Editing a minibinder against a Sphingomonas response regulator receiver domain-containing protein

The surface this binder covers is mostly helical. It includes a hydrophobic patch of leucine, valine and phenylalanine, a stretch rich in glycine, alanine and threonine, and a scattering of charged side chains. It belongs to a response regulator receiver domain-containing protein from Sphingomonas, and the sequence here may be only one domain of that protein.

Target sequence: MLTYPKVVVADDEIINIRFLEHCLTHAGWQVMSAQDGQQAVDLVASQRPDLVMLDINMPVLDGWQAAAAIRGSSGAAAGMPIIAFTSLRVGEDELRRRGFDGCLSKPCDPAHLVQEVARWRPGGELGGVERLAAVFAPAELDALIKRLRDQLAEAIANAPDPATAHRIAGAAGTLGFAQVSESWLALSTGEDSARARAYADARRAIAAIDRRLCADRVTG

The binder has 63 residues, with two helices joined by a loop.

Starting sequence: SDSEENEERYREILKEFYEEMRMFKRKFREAKEEGKSEEEIEILKELERKQAKFYNEDLEELR

This is the structural model for those sequences.
């Protein structure tokens, strides 16, 4: 019935793999490991994980090359979350340009690792929406999240002004899309540097909403 | 003019704010009628407070 979410972890050092396996298994993940970037790409293709964690420095295919290969594939694999687990200091903008959705530094406290990885669980974007089901009828909730979805899509397409970004941050926060609310609030202050993160968060939310609304039509 | 444009934007935001607040008022009434728990009602209160804060900030910007 319910299955554990799946993560591929790639690192050329077995000690790092054992650390990730220990922490993430205890956090409820089914962990699959790779010792180089090519193995990681192969596992992603065959296993269709919910999350990929890549060290940057790996033999055969490094983390940058592995992320690019995953993003260059077709279907759902191109859009799955990829985070770096690395000792390198890398800017958030460079990570996004290179296909990464986030980064965790080595060494990493186990509690911090588990907390950060939890953000990427399947359906995590909709976690706040699920608690609203206690107070909104399903049709009402679907209408509310569709309205937000359409607002986000229009805003991305038309480069929102600060007032529009602030309104979206409020609407997203009301519906439990905390990441969208935070990043769009930052965008609303006029910081162009916040745009890449705000748009990435919005695209993830749009995809999650579309998947939910599509599933409802199939079952209904 | 800028003054006329700001008045139109102010009215639009105020209309949306009142519509949202009426939605919360309806949800609170329904929650009481259905016997929702204090925890469930607190969800609504938290949402109402957050939404009101954002609308008030928008309106203050157009003063």
């Amino acid at each position: 019935m319910l299955t554990y979410p799946k993560v591929v972890v790639a690192d050329d050092e077995i000690i790092n793999i054992r650390f990730l396996e220990h922490c993430l298994t205890h956090a409820g993940w089914q962990v699959m490991s790779a010792q180089d970037g090519q193995q990681a790409v192969d596992l992603v293709a065959s296993q269709r994980p919910d999350l990929v964690m890549l060290d940057i420095n790996m033999p055969v295919l490094d983390g940058w090359q592995a992320a690019a290969a995953i993003r260059g594939s077709s279907g759902a694999a191109a859009g799955m979350p990829i985070i770096a687990f690395t000792s390198l200091r890398v800017g958030e903008d460079e990570l996004r340009r290179r296909g990464f959705d986030g980064c965790l530094s080595k060494p990493c406290d186990p509690a911090h690792l588990v907390q950060e990885v939890a953000r990427w669980r399947p359906g995590g974007e909709l976690g706040g929406v699920e608690r609203l089901a206690a107070v909104f009828a399903p049709a009402e909730l679907d209408a509310l999240i569709k309205r937000l979805r359409d607002q986000l899509a229009e805003a991305i397409a038309n480069a929102p002004d600060p007032a529009t970004a602030h309104r979206i941050a409020g609407a997203a926060g009301t519906l439990g899309f905390a990441q969208v609310s935070e990043s769009w609030l930052a965008l609303s202050t006029g910081e162009d540097s916040a745009r890449a993160r705000a748009y990435a968060d919005a695209r993830r939310a749009i995809a999650a909403i579309d998947r939910r609304l599509c599933a409802d039509r199939v079952t209904g | 003019s800028d003054s006329e444009e700001n008045e139109e934007r102010y009215r639009e935001i105020l209309k949306e704010f009142y519509e949202e607040m009426r939605m919360f008022k309806r949800k609170f009434r329904e929650a009481k009628e259905e016997g929702k728990s204090e925890e469930e009602i607190e969800i609504l209160k938290e949402l109402e407070r957050k939404q009101a804060k954002f609308y008030n900030e928008d309106l203050e910007e157009l003063r």

All structures and outcomes here are computed rather than measured, with each edit's effect inferred from how a structure prediction rates the interface. Each mutant is made from, and compared with, the best design so far, which I call the baseline. The first baseline is the starting sequence, which the calculation cannot place on the target with confidence.

K50T, in the second helix, is predicted to be beneficial. The binder now takes up a defined position, with its Thr50 resting against the target's Gly173. Glycine has no side chain and lets a partner come close to the backbone, so a short threonine probably suits this spot better than a long, charged lysine. K50T enters the baseline.

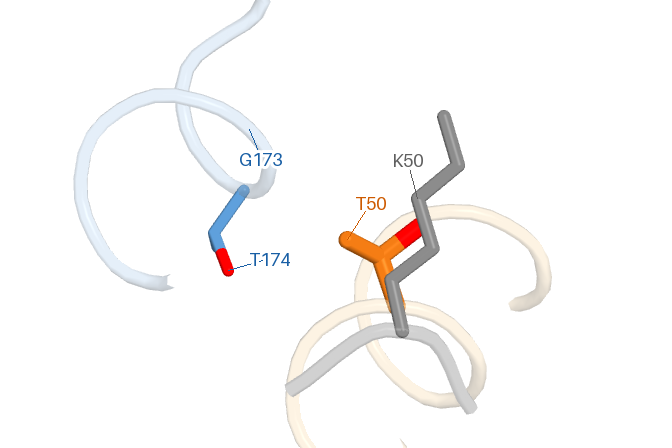
K50T beside target Gly173 and Thr174, with the old side chain in gray, the new one in orange and the target's residues in blue. Dashes in these pictures mark polar contacts in a single prediction; a bond that most other predictions lack is treated as absent in the text.

With E46L+F54A, both in the second helix, predicted affinity decreases sharply. In the baseline, binder Glu46 forms a salt bridge with target Arg131, and binder Phe54 lies over target His166, Ala169 and Gly170. The mutant has no reliable placement. Leucine cannot pair with a charge and alanine cannot cover the area a ring does, so either edit could be responsible. Neither is kept.

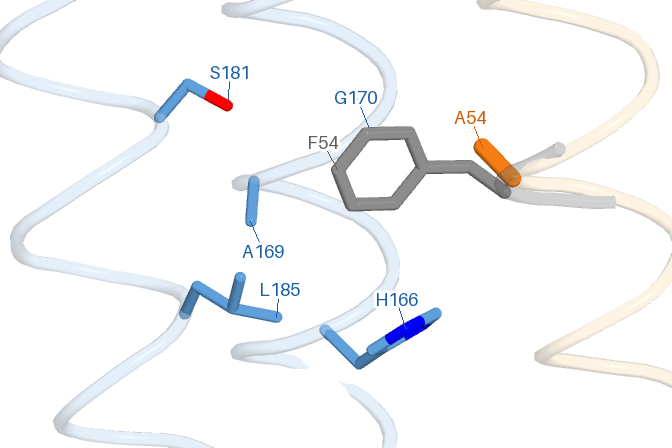
F54A, laid onto the earlier design's pose, with target His166, Ala169, Gly170, Ser181 and Leu185.

D58L, further along the second helix, is predicted to be neutral. Binder Asp58 hydrogen-bonds to target His166, whereas leucine makes a packing contact with it. Elsewhere, the binder's Arg9 gains a hydrogen bond to target Thr164, and its Tyr10 and Ile13 reach target Ala163. Meanwhile binder Met23, Arg26 and Lys36 let go of target Phe136, Glu140 and Ala134, respectively. These gains and losses may cancel, and the baseline stays as it is.

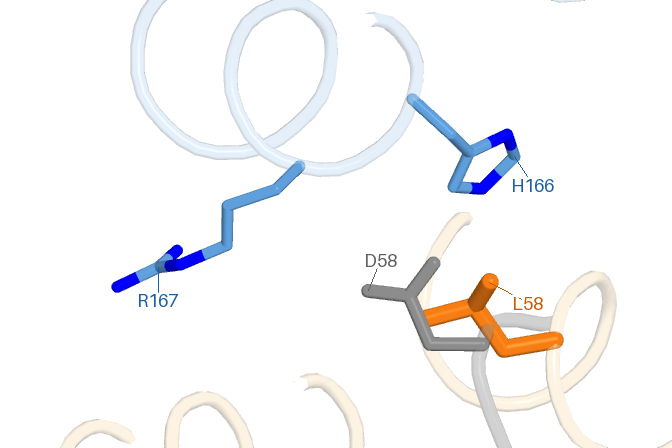
D58L with target His166 and Arg167.

E12R, in the first helix, leaves predicted binding essentially unchanged. Binder Glu12 has no lasting contact with the target. The arginine comes near the like charge of target Arg167, and binder Thr50 loses its contact with target Gly173, but neither shift carries a clear cost. The edit is not carried forward.

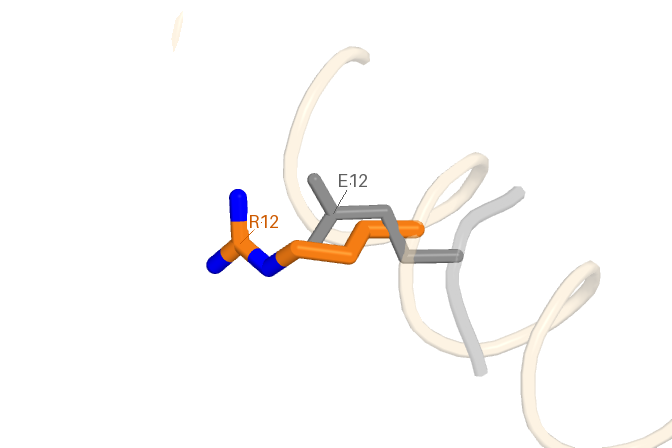
E12R, with no target residue close enough to be drawn.

E16K, one turn along that helix, gives a predicted loss. Binder Glu16 only brushes target Arg167, yet with lysine there the binder's position becomes uncertain. Charges act at a distance, so turning an attraction to Arg167 into a repulsion is a plausible cause. Glu16 stays.

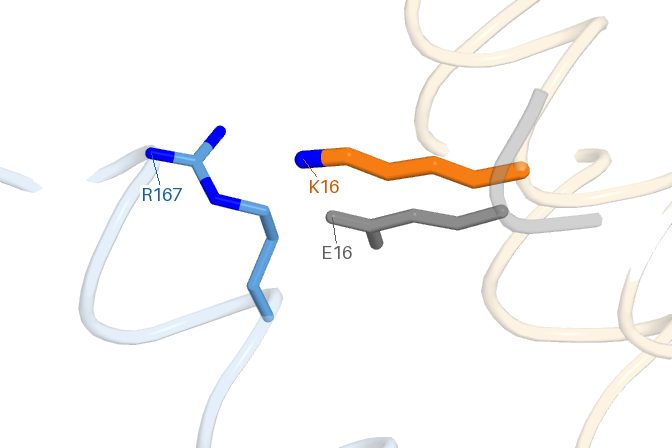
E16K with target Arg167.

For R9E, earlier in the first helix, predicted affinity holds about level. Binder Arg9 grazes target Asp161 and Ala163, while the glutamate forms a salt bridge with target Arg167. The contacts do not explain why that pairing brings no benefit. The baseline keeps Arg9.

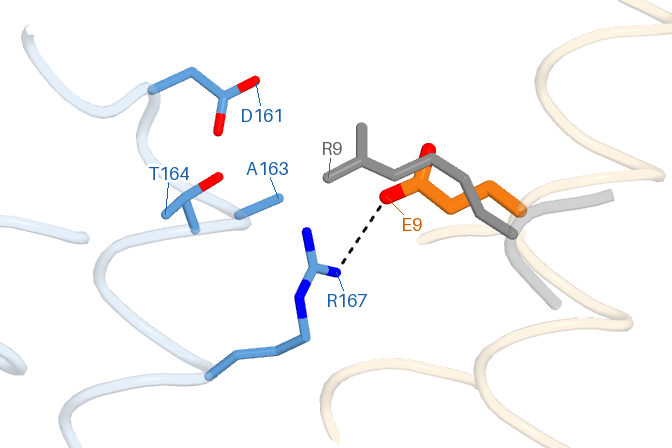
R9E with target Asp161, Ala163, Thr164 and Arg167.

E46R+F54N is strongly disfavored by the calculation. No dependable complex emerges. Arginine at binder position 46 would face target Arg131 with a like charge, and asparagine at 54 would put a small polar group where the ring covers target His166, Ala169 and Gly170. As with E46L+F54A, the salt bridge and the ring go together, so their contributions cannot be separated. Both edits are dropped.

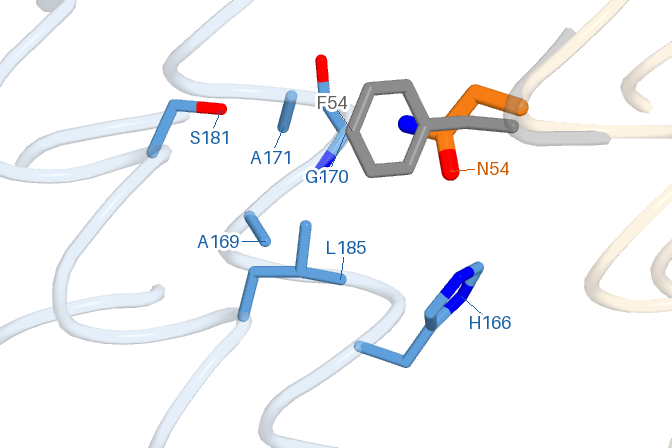
F54N, laid onto the earlier design's pose, with target His166, Ala169, Gly170, Ala171, Ser181 and Leu185.

E40V+E57Q, toward opposite ends of the second helix, is predicted to be deleterious. In the baseline, binder Glu40 sits against target Ala134, and binder Glu57 both touches and hydrogen-bonds to target His166. The mutant cannot be placed with confidence. Each edit removes a negative charge, and valine is also a poorer helix former than glutamate, but the share of each is unknown. Neither is adopted.

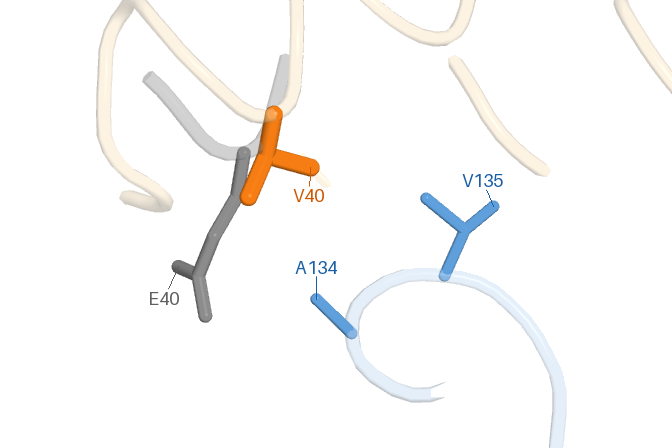
E40V with target Ala134 and Val135.

Q51N, midway along the second helix, brings a predicted gain. Both the old and the new binder side chain rest against target Thr174. Asparagine keeps the amide and is one methylene shorter, which may fit a close approach better, though the contacts alone do not account for the gain. Q51N joins K50T in the baseline.

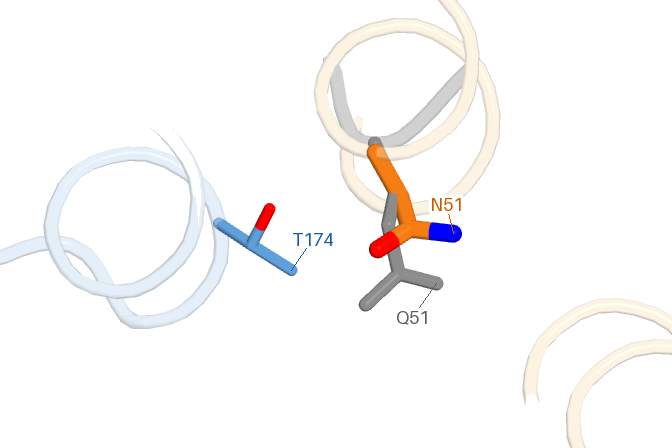
Q51N with target Thr174.

With E57K, predicted binding is reduced. Lysine cannot accept a hydrogen bond from target His166 as binder Glu57 can, and it brings positive charge toward a region that includes target Arg167. The binder no longer settles in a clear position. This single edit suggests that glutamate suits the site, and Glu57 is retained.

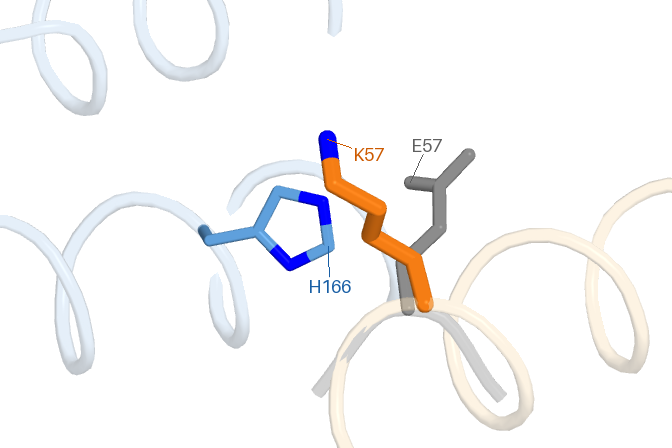
E57K with target His166.

K36R+E57D produces a large predicted loss. Lys36, in the binder's loop, normally hydrogen-bonds to the backbone of target Ala134, while binder Glu57 engages target His166. Both edits preserve charge, yet the mutant lacks a trustworthy placement. Aspartate may be too short, or arginine's broad tip may fit poorly, or both. The baseline is unaltered.

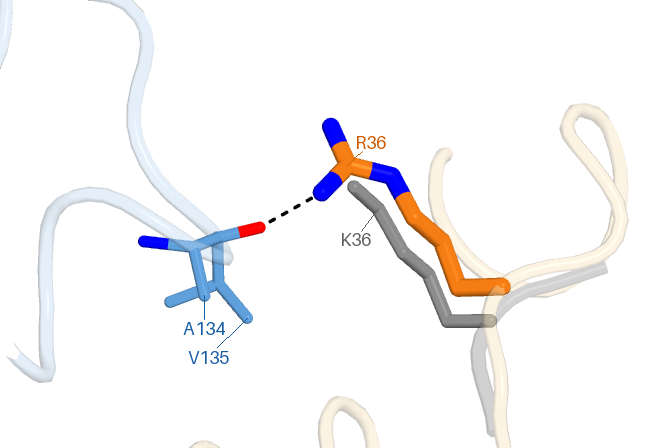
K36R with target Ala134 and Val135.

K27R, late in the first helix, is disfavored by the calculation. Binder Lys27 hydrogen-bonds to the backbone of target Val135, lies against target Phe136 and forms a salt bridge with target Glu140. Arginine keeps the hydrogen bond and the packing but loses the salt bridge, so the exact placement of the charge probably matters. Lys27 stays.

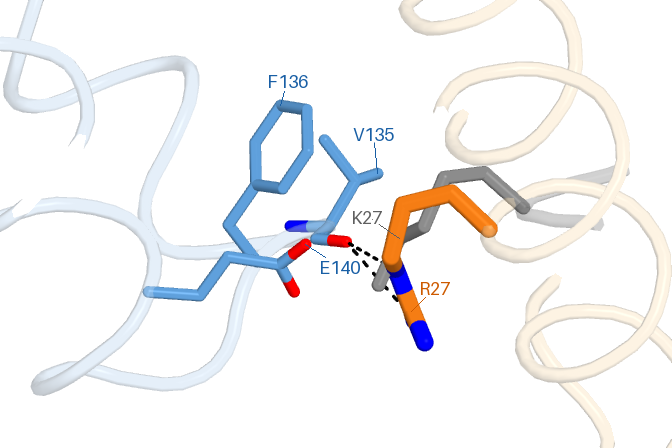
K27R with target Val135, Phe136 and Glu140.

With L47M+D58L, both in the second helix, predicted affinity increases. Binder Leu47 contacts target Leu132 and Phe136, and the longer, more flexible methionine keeps both while also reaching target Thr174. Binder Leu58 again trades a hydrogen bond for packing against target His166. As before, binder Arg9 gains its bond to target Thr164, and binder Tyr10 and Ile13 meet target Ala163. The binder gives up its Arg26 salt bridge to target Glu140 and its Glu57 hydrogen bond to target His166, so that bond is evidently dispensable here. D58L alone is neutral on an earlier baseline, which points toward Met47, but the edits may work together. Both are carried forward.

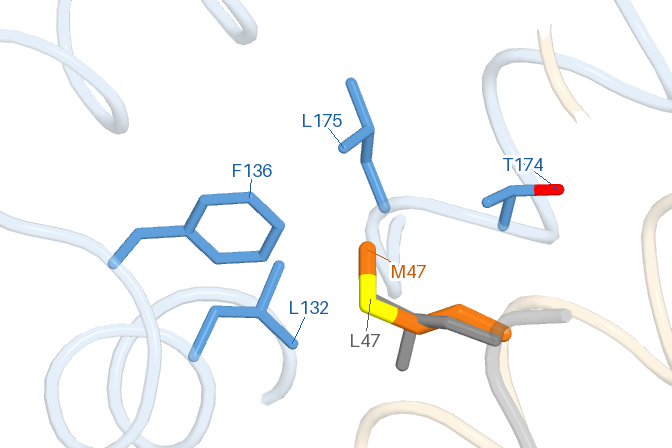
L47M with target Leu132, Phe136, Thr174 and Leu175.

E12R, made on this updated baseline, is predicted to be neutral. Neither side chain holds a contact with the target. Binder Arg9 exchanges its hydrogen bond to target Thr164 for contact with target Asp161, and binder Phe17 leaves target Gly170. Position 12 appears peripheral, and the edit is left out.

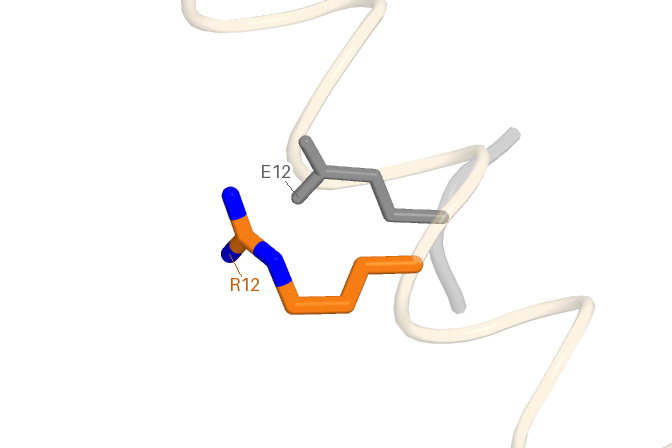
E12R, with no target residue near enough to show.

For L14K+E20D, both in the first helix, predicted binding is improved. Binder position 14 makes no consistent target contact as either leucine or lysine. Binder Glu20 forms a salt bridge with target Arg167, which the shorter aspartate gives up, only skimming target Arg147. Elsewhere, binder Arg26 regains its salt bridge with target Glu140, and binder Leu58 extends its packing to target Ala163 and Arg167. Binder Tyr10 and Ile13 leave target Ala163, and binder Phe17 leaves target His166. The gain may come from this resettling of the interface, and neither edit can be credited alone. Both enter the baseline.

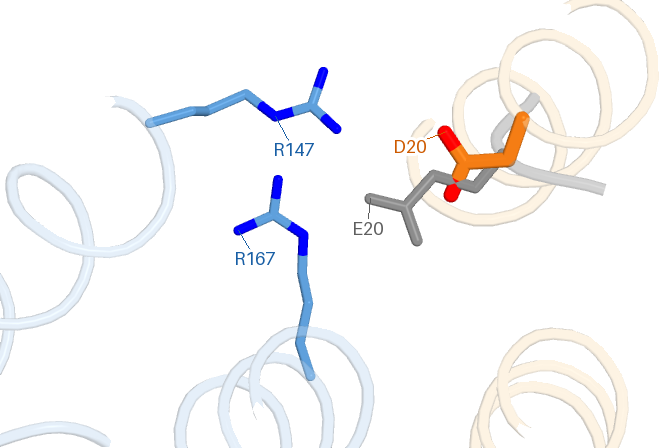
E20D with target Arg147 and Arg167.

E12R+E40D makes no appreciable difference to predicted affinity. Binder position 12 still has no regular partner, and at binder position 40 either acid makes only glancing contact with target Ala134 and Val135. The edits are not kept.

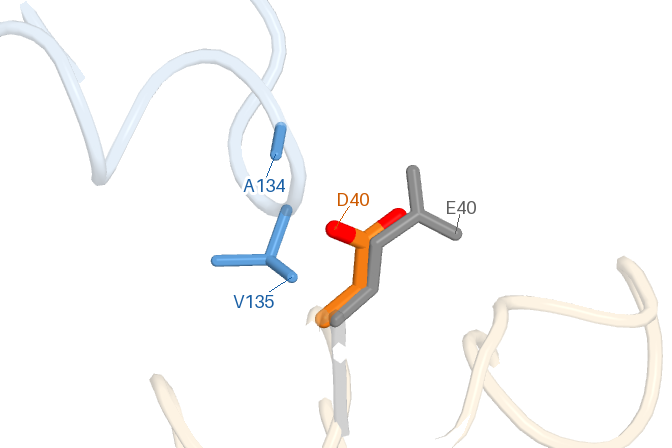
E40D with target Ala134 and Val135.

The best design overall carries L14K+E20D+L47M+K50T+Q51N+D58L. Its predicted binding is greatly improved over the start, and its interface is modelled with confidence.

Final sequence: SDSEENEERYREIKKEFYEDMRMFKRKFREAKEEGKSEEEIEILKEMERTNAKFYNELLEELR

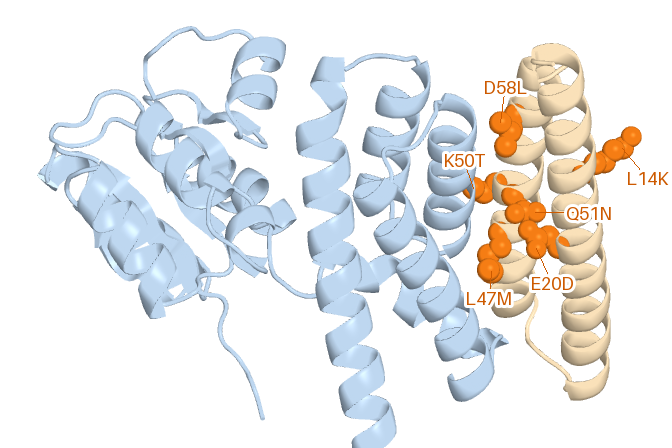
The whole final complex, with the target in pale blue, the binder in pale orange and the side chains that differ from the start as orange spheres.

Against this target, the predictions favor compact side chains where the binder's second helix passes target Gly173 and Thr174. Threonine at 50 and asparagine at 51 are each supported by a single edit. Around them the favored design has hydrophobic side chains: binder Met23, Leu44 and Met47 gather at target Phe136, binder Phe54 covers target Ala169, Gly170 and Leu185, and binder Leu58 meets target Ala163, His166 and Arg167. The case for these rests on modelled contacts and paired edits.

Among the binder's charged positions, the predictions favor lysine at 27, facing target Glu140, and glutamate at 16 and 57, near target Arg167 and His166. Binder Glu46, paired with target Arg131, and binder Lys36, bonded to the backbone of target Ala134, also look worth keeping, though neither is tested alone. The calculation disfavors lysine at 16, 50 or 57, and replacing Glu46 and Phe54 together. Even swaps that preserve charge can bring a predicted loss where side chains make specific polar contacts, as K27R and K36R+E57D show, while the charge reversals at 9 and 12 are tolerated.